# Mutating a nanobody against a Brenneria YrhA family protein

Target, a YrhA family protein from an unclassified Brenneria (possibly a single domain of it): MTEIEAVVIMINRLADQLDYQKNPGYLGLLPYYDFGRKIAIDQPHFWREYGAFVRLTDGFAIDGTRIFGIESDEESSEYNRLKDNNDWLTLVPDLYDERMDGLIVIGEDGTDTFVYDTVSQRFEHA

Starting nanobody: QVQLVETGGGLVQPGGSLRLSCTASGFISNVPLATWYRQAPGKQRELVAVIIRFFNFTNYTDSVRGRFTISRDNTKNMVYLQMNSLKPEDTAVYYCNVYKNESWGQGTQVTVSS

Predicted structure:
């Protein structure tokens, strides 16, 4: 059992206890988004690890903690998709600066933002 | 799509302050970004300030930097623009909006004059 699978099992248990509807796993092709912000397009380490997570559950949002998915709220205004939380710079290019270069935003809780840092190739929180 | 309502505008003397509020018909606490724009008579609507949900990131157009502060209160479902040290050139109708929302509110008039 991988650590990712153990985390998903815990999320499912908590979702049942909190009457939370767990998302089914994402079954489509991994989209390999062009995130811009000096992020190389293919990012194989990111898509291997994040891809494994979304195969088990396509994002989640429990008790103020969110991990973004690929299709989990496609028609929702909850903004729980990876794409929506990483493409906002295209909407305000005149006010962009480089503070977010190299970072993929993957989620948050009430305190921290969860990211993948493409330079260090690590999942971090800030 | 949500409907946005801007309030807090008014007539103020140069050097004065105003706080604008933005409310919405729907939940906006999770939007990746929120914005304030303004439109002076005969001019195009211009971006004034942006707040990104992540990293406490805010940014401003140069003409207002250091004088205006964008903020949000997720418990009240509100976005704000604090405007200090107001100048006559800040006179405009101010509009808020949020990530990929195509509808605009009526705006709120800010008039700075002696």
């Amino acid at each position: 059992m991988t650590e990712i699978e153990a985390v998903v099992i815990m999320i499912n248990r908590l979702a049942d206890q909190l009457d939370y509807q767990k998302n089914p796993g994402y079954l489509g092709l991994l989209p390999y988004y062009d995130f811009g912000r000096k992020i190389a397009i293919d990012q194989p380490h990111f898509w291997r690890e994040y891809g494994a997570f979304v195969r088990l559950t396509d994002g989640f949002a429990i008790d103020g903690t969110r991990i973004f998915g690929i299709e989990s709220d496609e028609e929702s205004s909850e903004y729980n998709r990876l794409k929506d939380n990483n493409d906002w710079l295209t909407l305000v290019p005149d006010l962009y600066d480089e503070r977010m270069d190299g970072l993929i935003v993957i989620g948050e809780d009430g305190t921290d933002t969860f990211v993948y840092d493409t330079v260090s190739q690590r999942f971090e929180h800030a | 799509q949500v409907q946005l309502v801007e309030t807090g505008g008014g007539l103020v003397q140069p050097g004065g302050s105003l706080r604008l509020s933005c409310t919405a018909s729907g939940f906006i606490s999770n939007v990746p970004l929120a914005t304030w724009y303004r439109q002076a008579p005969g001019k195009q609507r211009e971006l004034v300030a942006v707040i990104i949900r992540f990293f406490n990131f805010t940014n401003y157009t140069d003409s207002v930097r250091g004088r205006f502060t964008i903020s949000r209160d997720n418990t009240k479902n509100m976005v704000y623009l604090q405007m200090n040290s107001l100048k006559p050139e800040d006179t405009a109708v101010y509009y808020c909006n949020v990530y990929k929302n195509e509808s605009w509110g009526q705006g709120t008039q800010v008039t700075v004059s002696s």

The site combined a helical stretch of the target, bearing Asp84, Asp87, Trp88 and Leu91, with loop residues Tyr79 and Val92 to Met100 and a strand surface including Val105, Glu108, Thr113 and Val115. The nanobody's CDR1 and CDR3 met the helix and Tyr79, while CDR2 spread over the loops and strands. Numbering is sequential along each chain, with no antibody scheme applied.

All structures and binding outcomes here were predicted by modeling, not measured. Each mutant was compared with the parent, the best design up to that point.

## Ile52Arg

The Ile52Arg mutant was predicted to bind worse. Both side chains lay against the target's Trp88 from CDR2, but arginine gained no salt bridge, and the binder's Val50 lost contact with target Val92. An unpaired charge probably suited this nonpolar spot poorly.

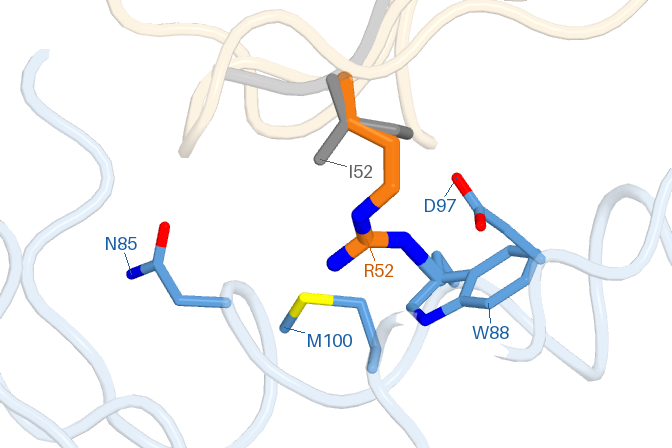
Ile52Arg near target Asn85, Trp88, Asp97 and Met100, with the old side chain gray, the new one orange and target residues blue. Throughout, dashed lines are the polar contacts of just the one model drawn; some don't hold up in repeat predictions, and the text doesn't count them.

## Phe55Ile

Predicted binding also fell with Phe55Ile in CDR2. Phenylalanine had covered the target's Met100, Val105, Thr113 and Val115, whereas isoleucine reached only Met100. Hydrophobicity alone seemed insufficient without a ring's reach.

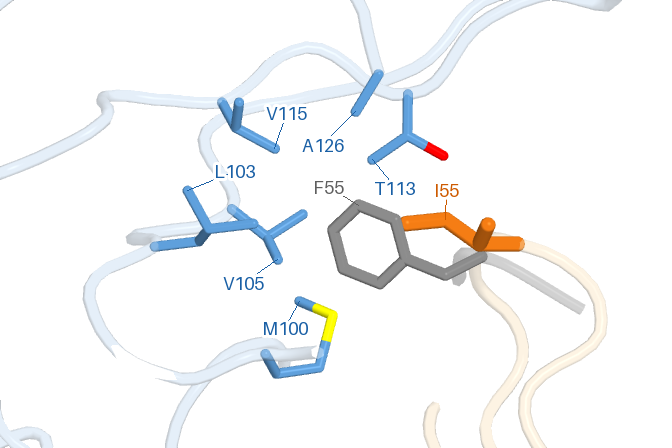
Phe55Ile beside target Met100, Val105, Thr113 and Val115.

## Phe57Ile

Phe57Ile was predicted to bind better and became the parent. This CDR2 residue kept its contacts with target Asp97 and Arg99 and added Met100. In the binder, Asn59 gained a hydrogen bond to the backbone of target Tyr96, although Phe55 lost touch with target Val105. A closer fit along the target loop may explain the gain.

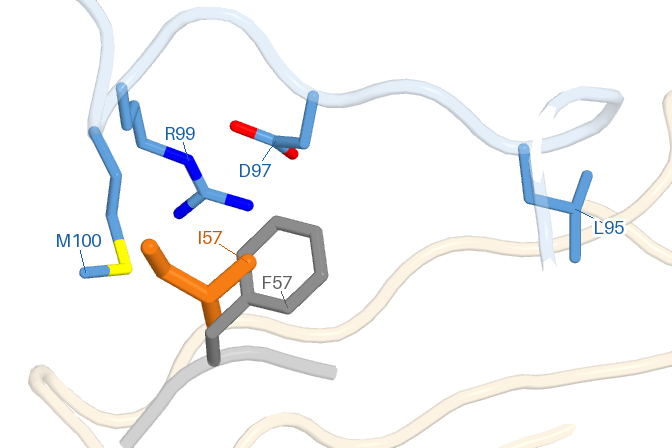
Phe57Ile with target Asp97, Arg99 and Met100.

## Tyr99Asn

In CDR3, Tyr99Asn gave a mutant predicted to bind worse. Tyrosine had rested against target Tyr79, Asp84, Asp87 and Leu91, hydrogen-bonding to both aspartates. Asparagine retained only Tyr79, and was apparently too short to reach the acids.

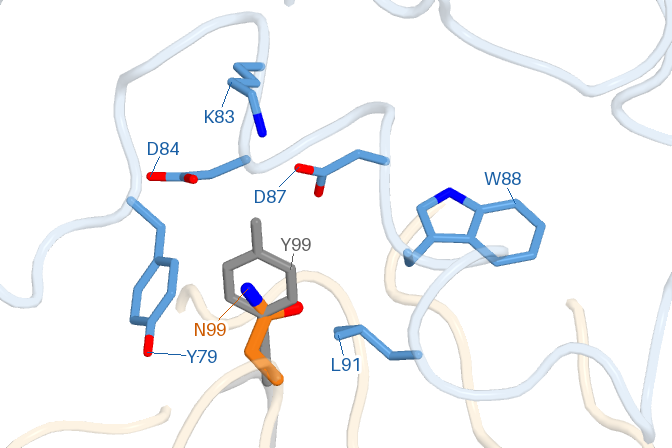
Tyr99Asn among target Tyr79, Asp84, Asp87 and Leu91.

## Asn59Ile

With Asn59Ile, the nanobody was predicted to bind far worse. In CDR2, asparagine had hydrogen-bonded to the backbone of target Leu95 and Tyr96, which an isoleucine side chain cannot do. The mutant could not be placed reliably on the target, so that explanation remained tentative.

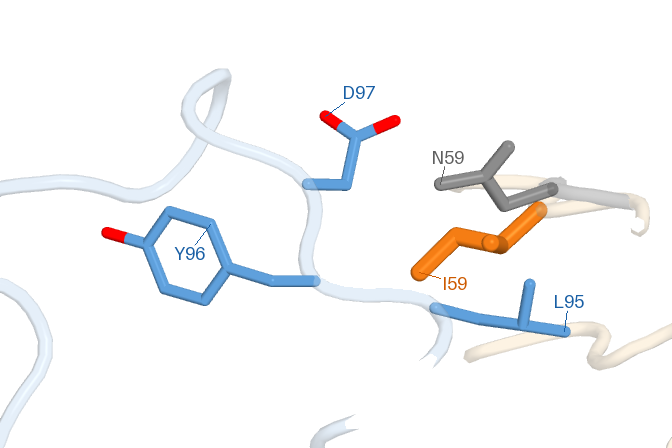
Asn59Ile, overlaid on the parent's pose, near target Leu95, Tyr96 and Asp97.

## Arg53Tyr

Arg53Tyr was predicted to bind worse. The CDR2 arginine had formed a salt bridge with target Glu108, despite sitting near the positive charge of target Arg66. Tyrosine offered a neutral hydrogen bond instead, and the binder's Asn30 lost contact with Arg66. The charge pair was probably worth more than the repulsion cost.

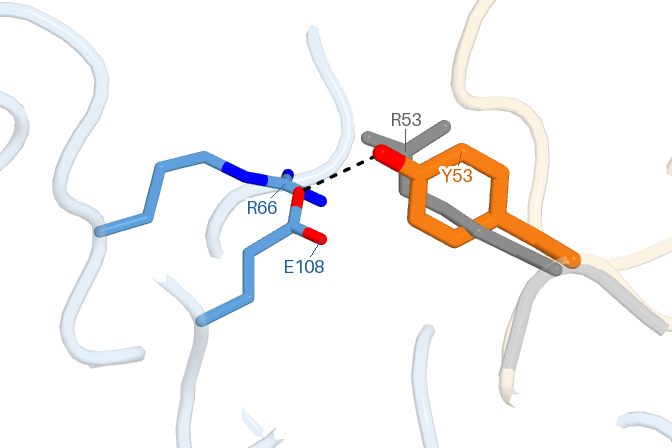
Arg53Tyr with target Arg66 and Glu108.

## Asn30Ile

The CDR1 mutation Asn30Ile was predicted to make binding far worse. Asparagine had touched target Arg66, while isoleucine lay against Glu78 and Tyr79. The binder's Thr58 lost a backbone hydrogen bond to target Arg99, but Lys100 gained a salt bridge to target Asp84. These mixed shifts did not clearly explain so large a drop.

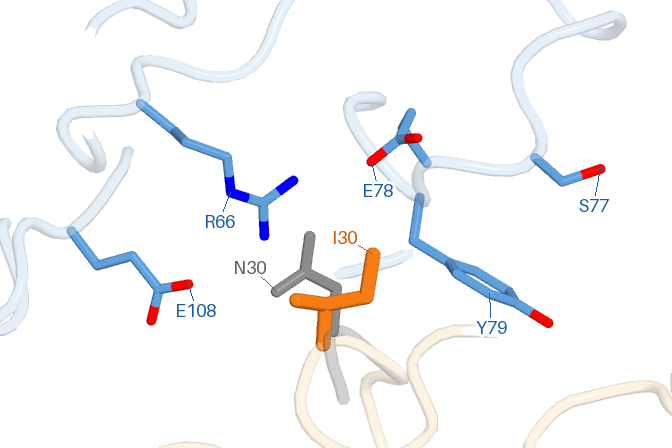
Asn30Ile near target Arg66, Glu78 and Tyr79.

## Ile57Tyr

Ile57Tyr was predicted to bind about as well as the parent, so isoleucine stayed. Tyrosine gave up target Met100 but hydrogen-bonded to the backbone of Leu95 and Asp97, while the binder's Asn59 lost its bond to target Tyr96. The exchanges seemed to balance, showing that a ring was not inherently unsuitable here.

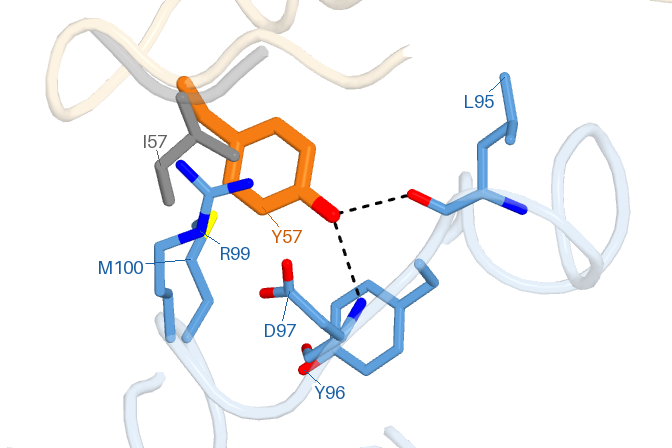
Ile57Tyr along target Leu95, Asp97, Arg99 and Met100.

## Asn59Trp

The Asn59Trp mutant was predicted to bind worse. Tryptophan leaned on target Asp94 and Leu95 without making asparagine's hydrogen bonds. The binder's framework residue Leu47 also lost target Val92 and Leu95, suggesting that the bulky ring disturbed neighboring packing.

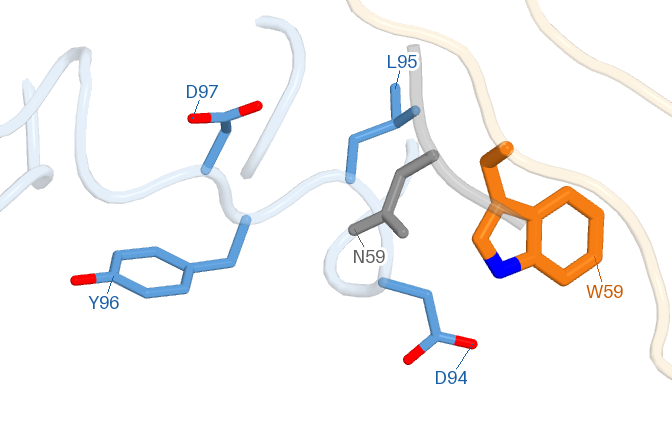
Asn59Trp beside target Asp94, Leu95 and Tyr96.

## Asn59Gln

Asn59Gln left predicted binding about the same and was not kept. Glutamine still touched target Leu95, and replaced asparagine's bonds to the backbone with a hydrogen bond to Asp97. An amide that found a polar partner on this loop appeared to be enough.

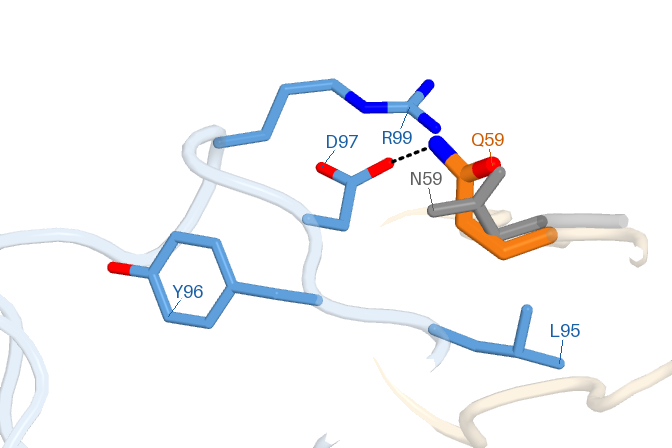
Asn59Gln with target Leu95, Tyr96 and Asp97.

## Lys100Met

Lys100Met, in CDR3, was predicted to bind worse. Methionine touched target Leu91 and removed a positive charge near target Lys83, but gave up the salt bridge to Asp87. As at binder position 53, the charge pair seemed to matter more.

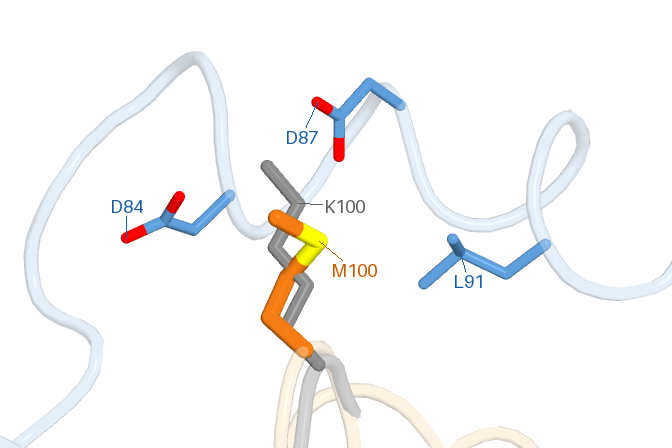
Lys100Met near target Asp84, Asp87 and Leu91.

## Asn59Gly

Asn59Gly was predicted to bind far worse. Glycine only grazed target Leu95 and lost the hydrogen bonds, and the binder's Leu47 again came away from target Val92 and Leu95. Across the substitutions at this position, only the other amide matched asparagine, suggesting a need for side-chain hydrogen bonding.

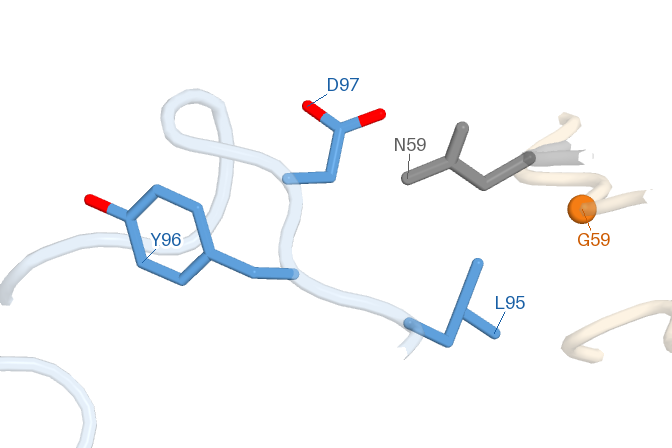
Asn59Gly beside target Leu95, Tyr96 and Asp97.

## Pro32Leu

For Pro32Leu, the prediction was far worse binding. Proline had nestled against target Tyr79 and Asn85, and its ring may have held CDR1 in shape. Modeling produced no trustworthy arrangement for the mutant, leaving its contacts unknown.

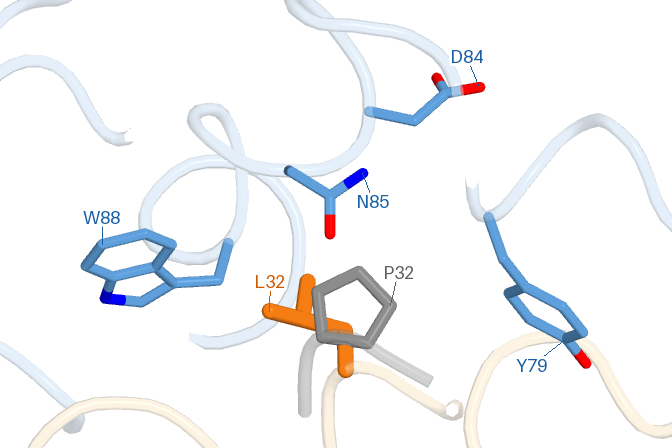
Pro32Leu among target Tyr79, Asp84, Asn85 and Trp88.

## Val50Tyr

Val50Tyr was predicted to bind better and joined Phe57Ile in the new parent. Like valine, this CDR2 tyrosine contacted target Val92 and Leu95, but it also hydrogen-bonded to the Leu95 backbone. Combining nonpolar packing with a polar anchor probably outweighed the contacts lost from binder Ile57 to target Asp97 and from binder Asn59 to target Leu95.

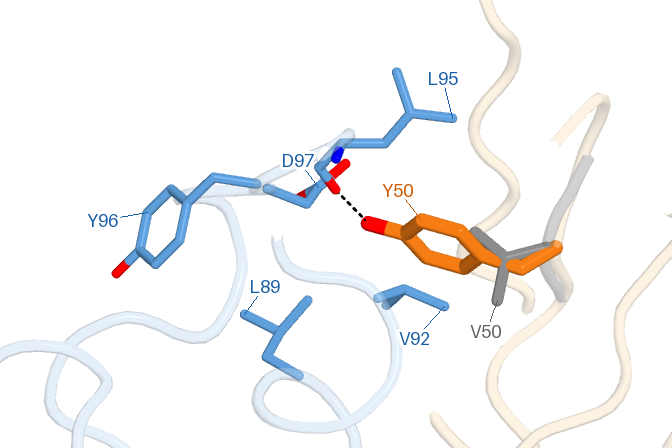
Val50Tyr with target Val92, Leu95 and Tyr96.

## Phe54His

Predicted binding was essentially unchanged by Phe54His, and phenylalanine stayed in this CDR2 position. Histidine kept target Phe68, Asn85 and Val105 but lost Met100 and Thr113. A new hydrogen bond to Asn85 may have compensated for the smaller ring.

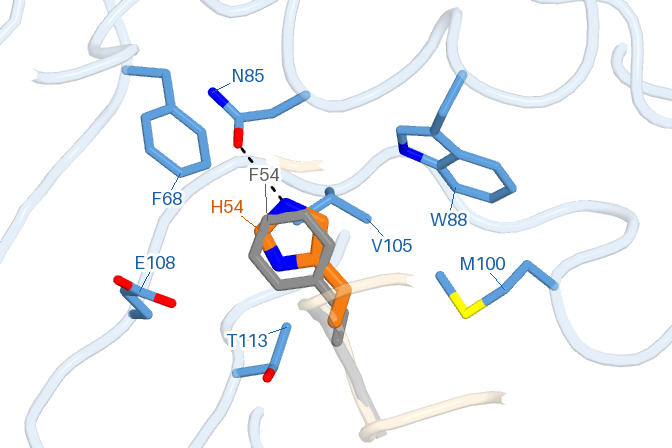
Phe54His among target Phe68, Asn85, Met100, Val105 and Thr113.

## Phe55Tyr

Phe55Tyr was predicted to bind much like the parent and was not adopted. Tyrosine preserved the contacts with target Met100, Thr113 and Val115, and its hydroxyl added no hydrogen bond. Together with the isoleucine result, this suggested that the ring was what counted.

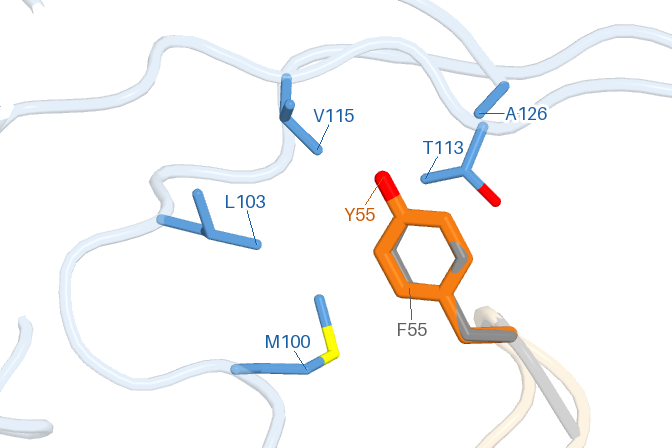
Phe55Tyr against target Met100, Thr113 and Val115.

## Leu33Phe

The Leu33Phe mutant was predicted to bind far worse. The CDR1 leucine had fitted against target Trp88, Leu91 and Val92, and phenylalanine exchanged Leu91 for Leu95. The binder's Leu47 and Tyr50 both lost target Val92, and Leu47 lost Leu95 too. Despite new hydrogen bonds elsewhere, the larger ring appeared to crowd this hydrophobic cluster.

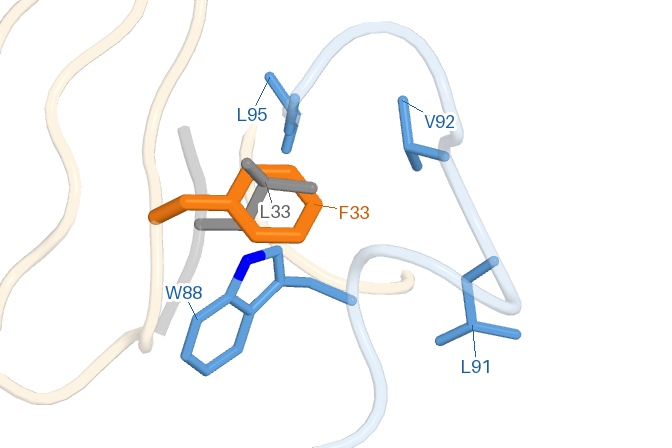
Leu33Phe with target Trp88, Leu91, Val92 and Leu95.

## Val31Pro

Val31Pro made no appreciable difference to predicted binding, so valine remained. Either CDR1 residue rested on target Tyr79. The binder's Arg53 gained a hydrogen bond to the Tyr79 backbone and contact with target Phe68, but these brought no evident benefit.

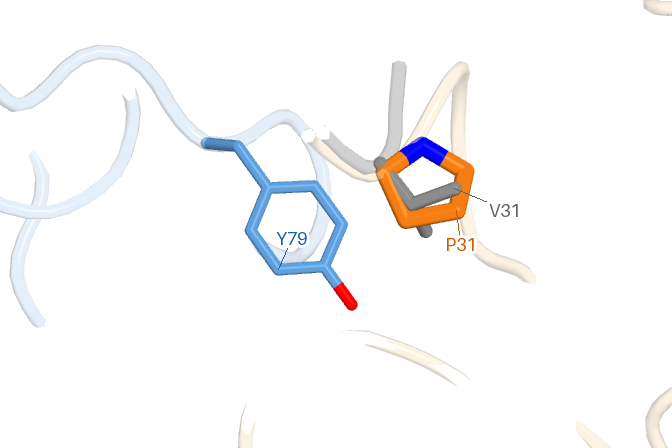
Val31Pro beside target Tyr79.

## Pro32Ser

Pro32Ser was predicted to bind far worse. Serine lost proline's packing on target Tyr79 and merely brushed Asp84, Asn85 and Trp88, while the binder's Leu33 slipped off target Leu91 and Val92. Since both a larger nonpolar residue and a small polar one fared badly, proline's particular shape and rigidity probably mattered.

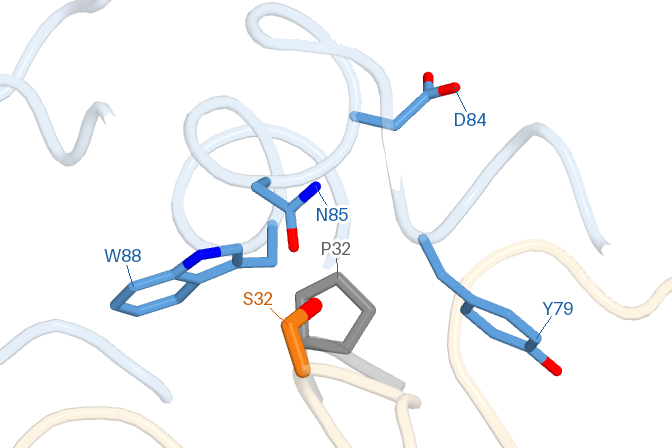
Pro32Ser near target Tyr79, Asp84, Asn85 and Trp88.

## The final design and what the target favors

The best design carried Val50Tyr/Phe57Ile. It was predicted to bind far better than the starting nanobody, with a confidently modeled interface.

Final nanobody: QVQLVETGGGLVQPGGSLRLSCTASGFISNVPLATWYRQAPGKQRELVAYIIRFFNITNYTDSVRGRFTISRDNTKNMVYLQMNSLKPEDTAVYYCNVYKNESWGQGTQVTVSS

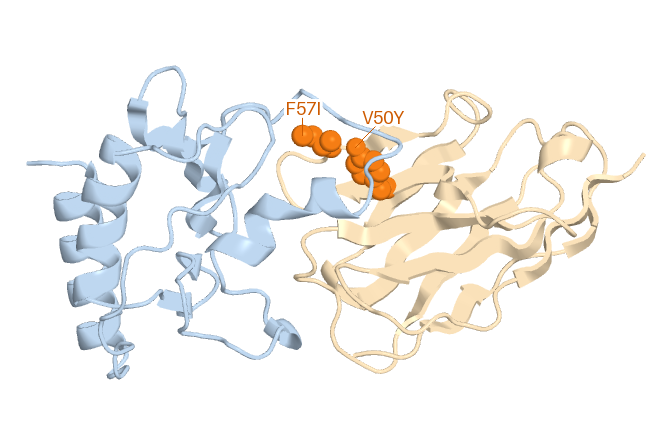
The final complex, with the target pale blue, the binder pale orange and the side chains that differ from the start as orange spheres.

The predictions favored a closely fitted nonpolar center, with binder Leu33, Leu47 and Ile52 covering the target's Trp88, Leu91, Val92 and Leu95, and Pro32 against target Tyr79 and Asn85. Binder position 50 benefited from a tyrosine that could both pack and bond to the target backbone. Toward the target's strands, rings served at binder positions 54 (Phe or His) and 55 (Phe or Tyr). Along the target loop, position 57 did best with Ile or Tyr, and position 59 with an amide, Asn or Gln.

The target's acids favored matching partners: binder Arg53 for Glu108, Lys100 for Asp87, and Tyr99 for Asp84 and Asp87. The predictions argued against neutralizing those salt bridges, shortening the binder's side chains at 55 or 99, or removing the amide at 59. They also disfavored replacing Pro32 and introducing isoleucine at 30, a larger ring at 33 or a positive charge at 52.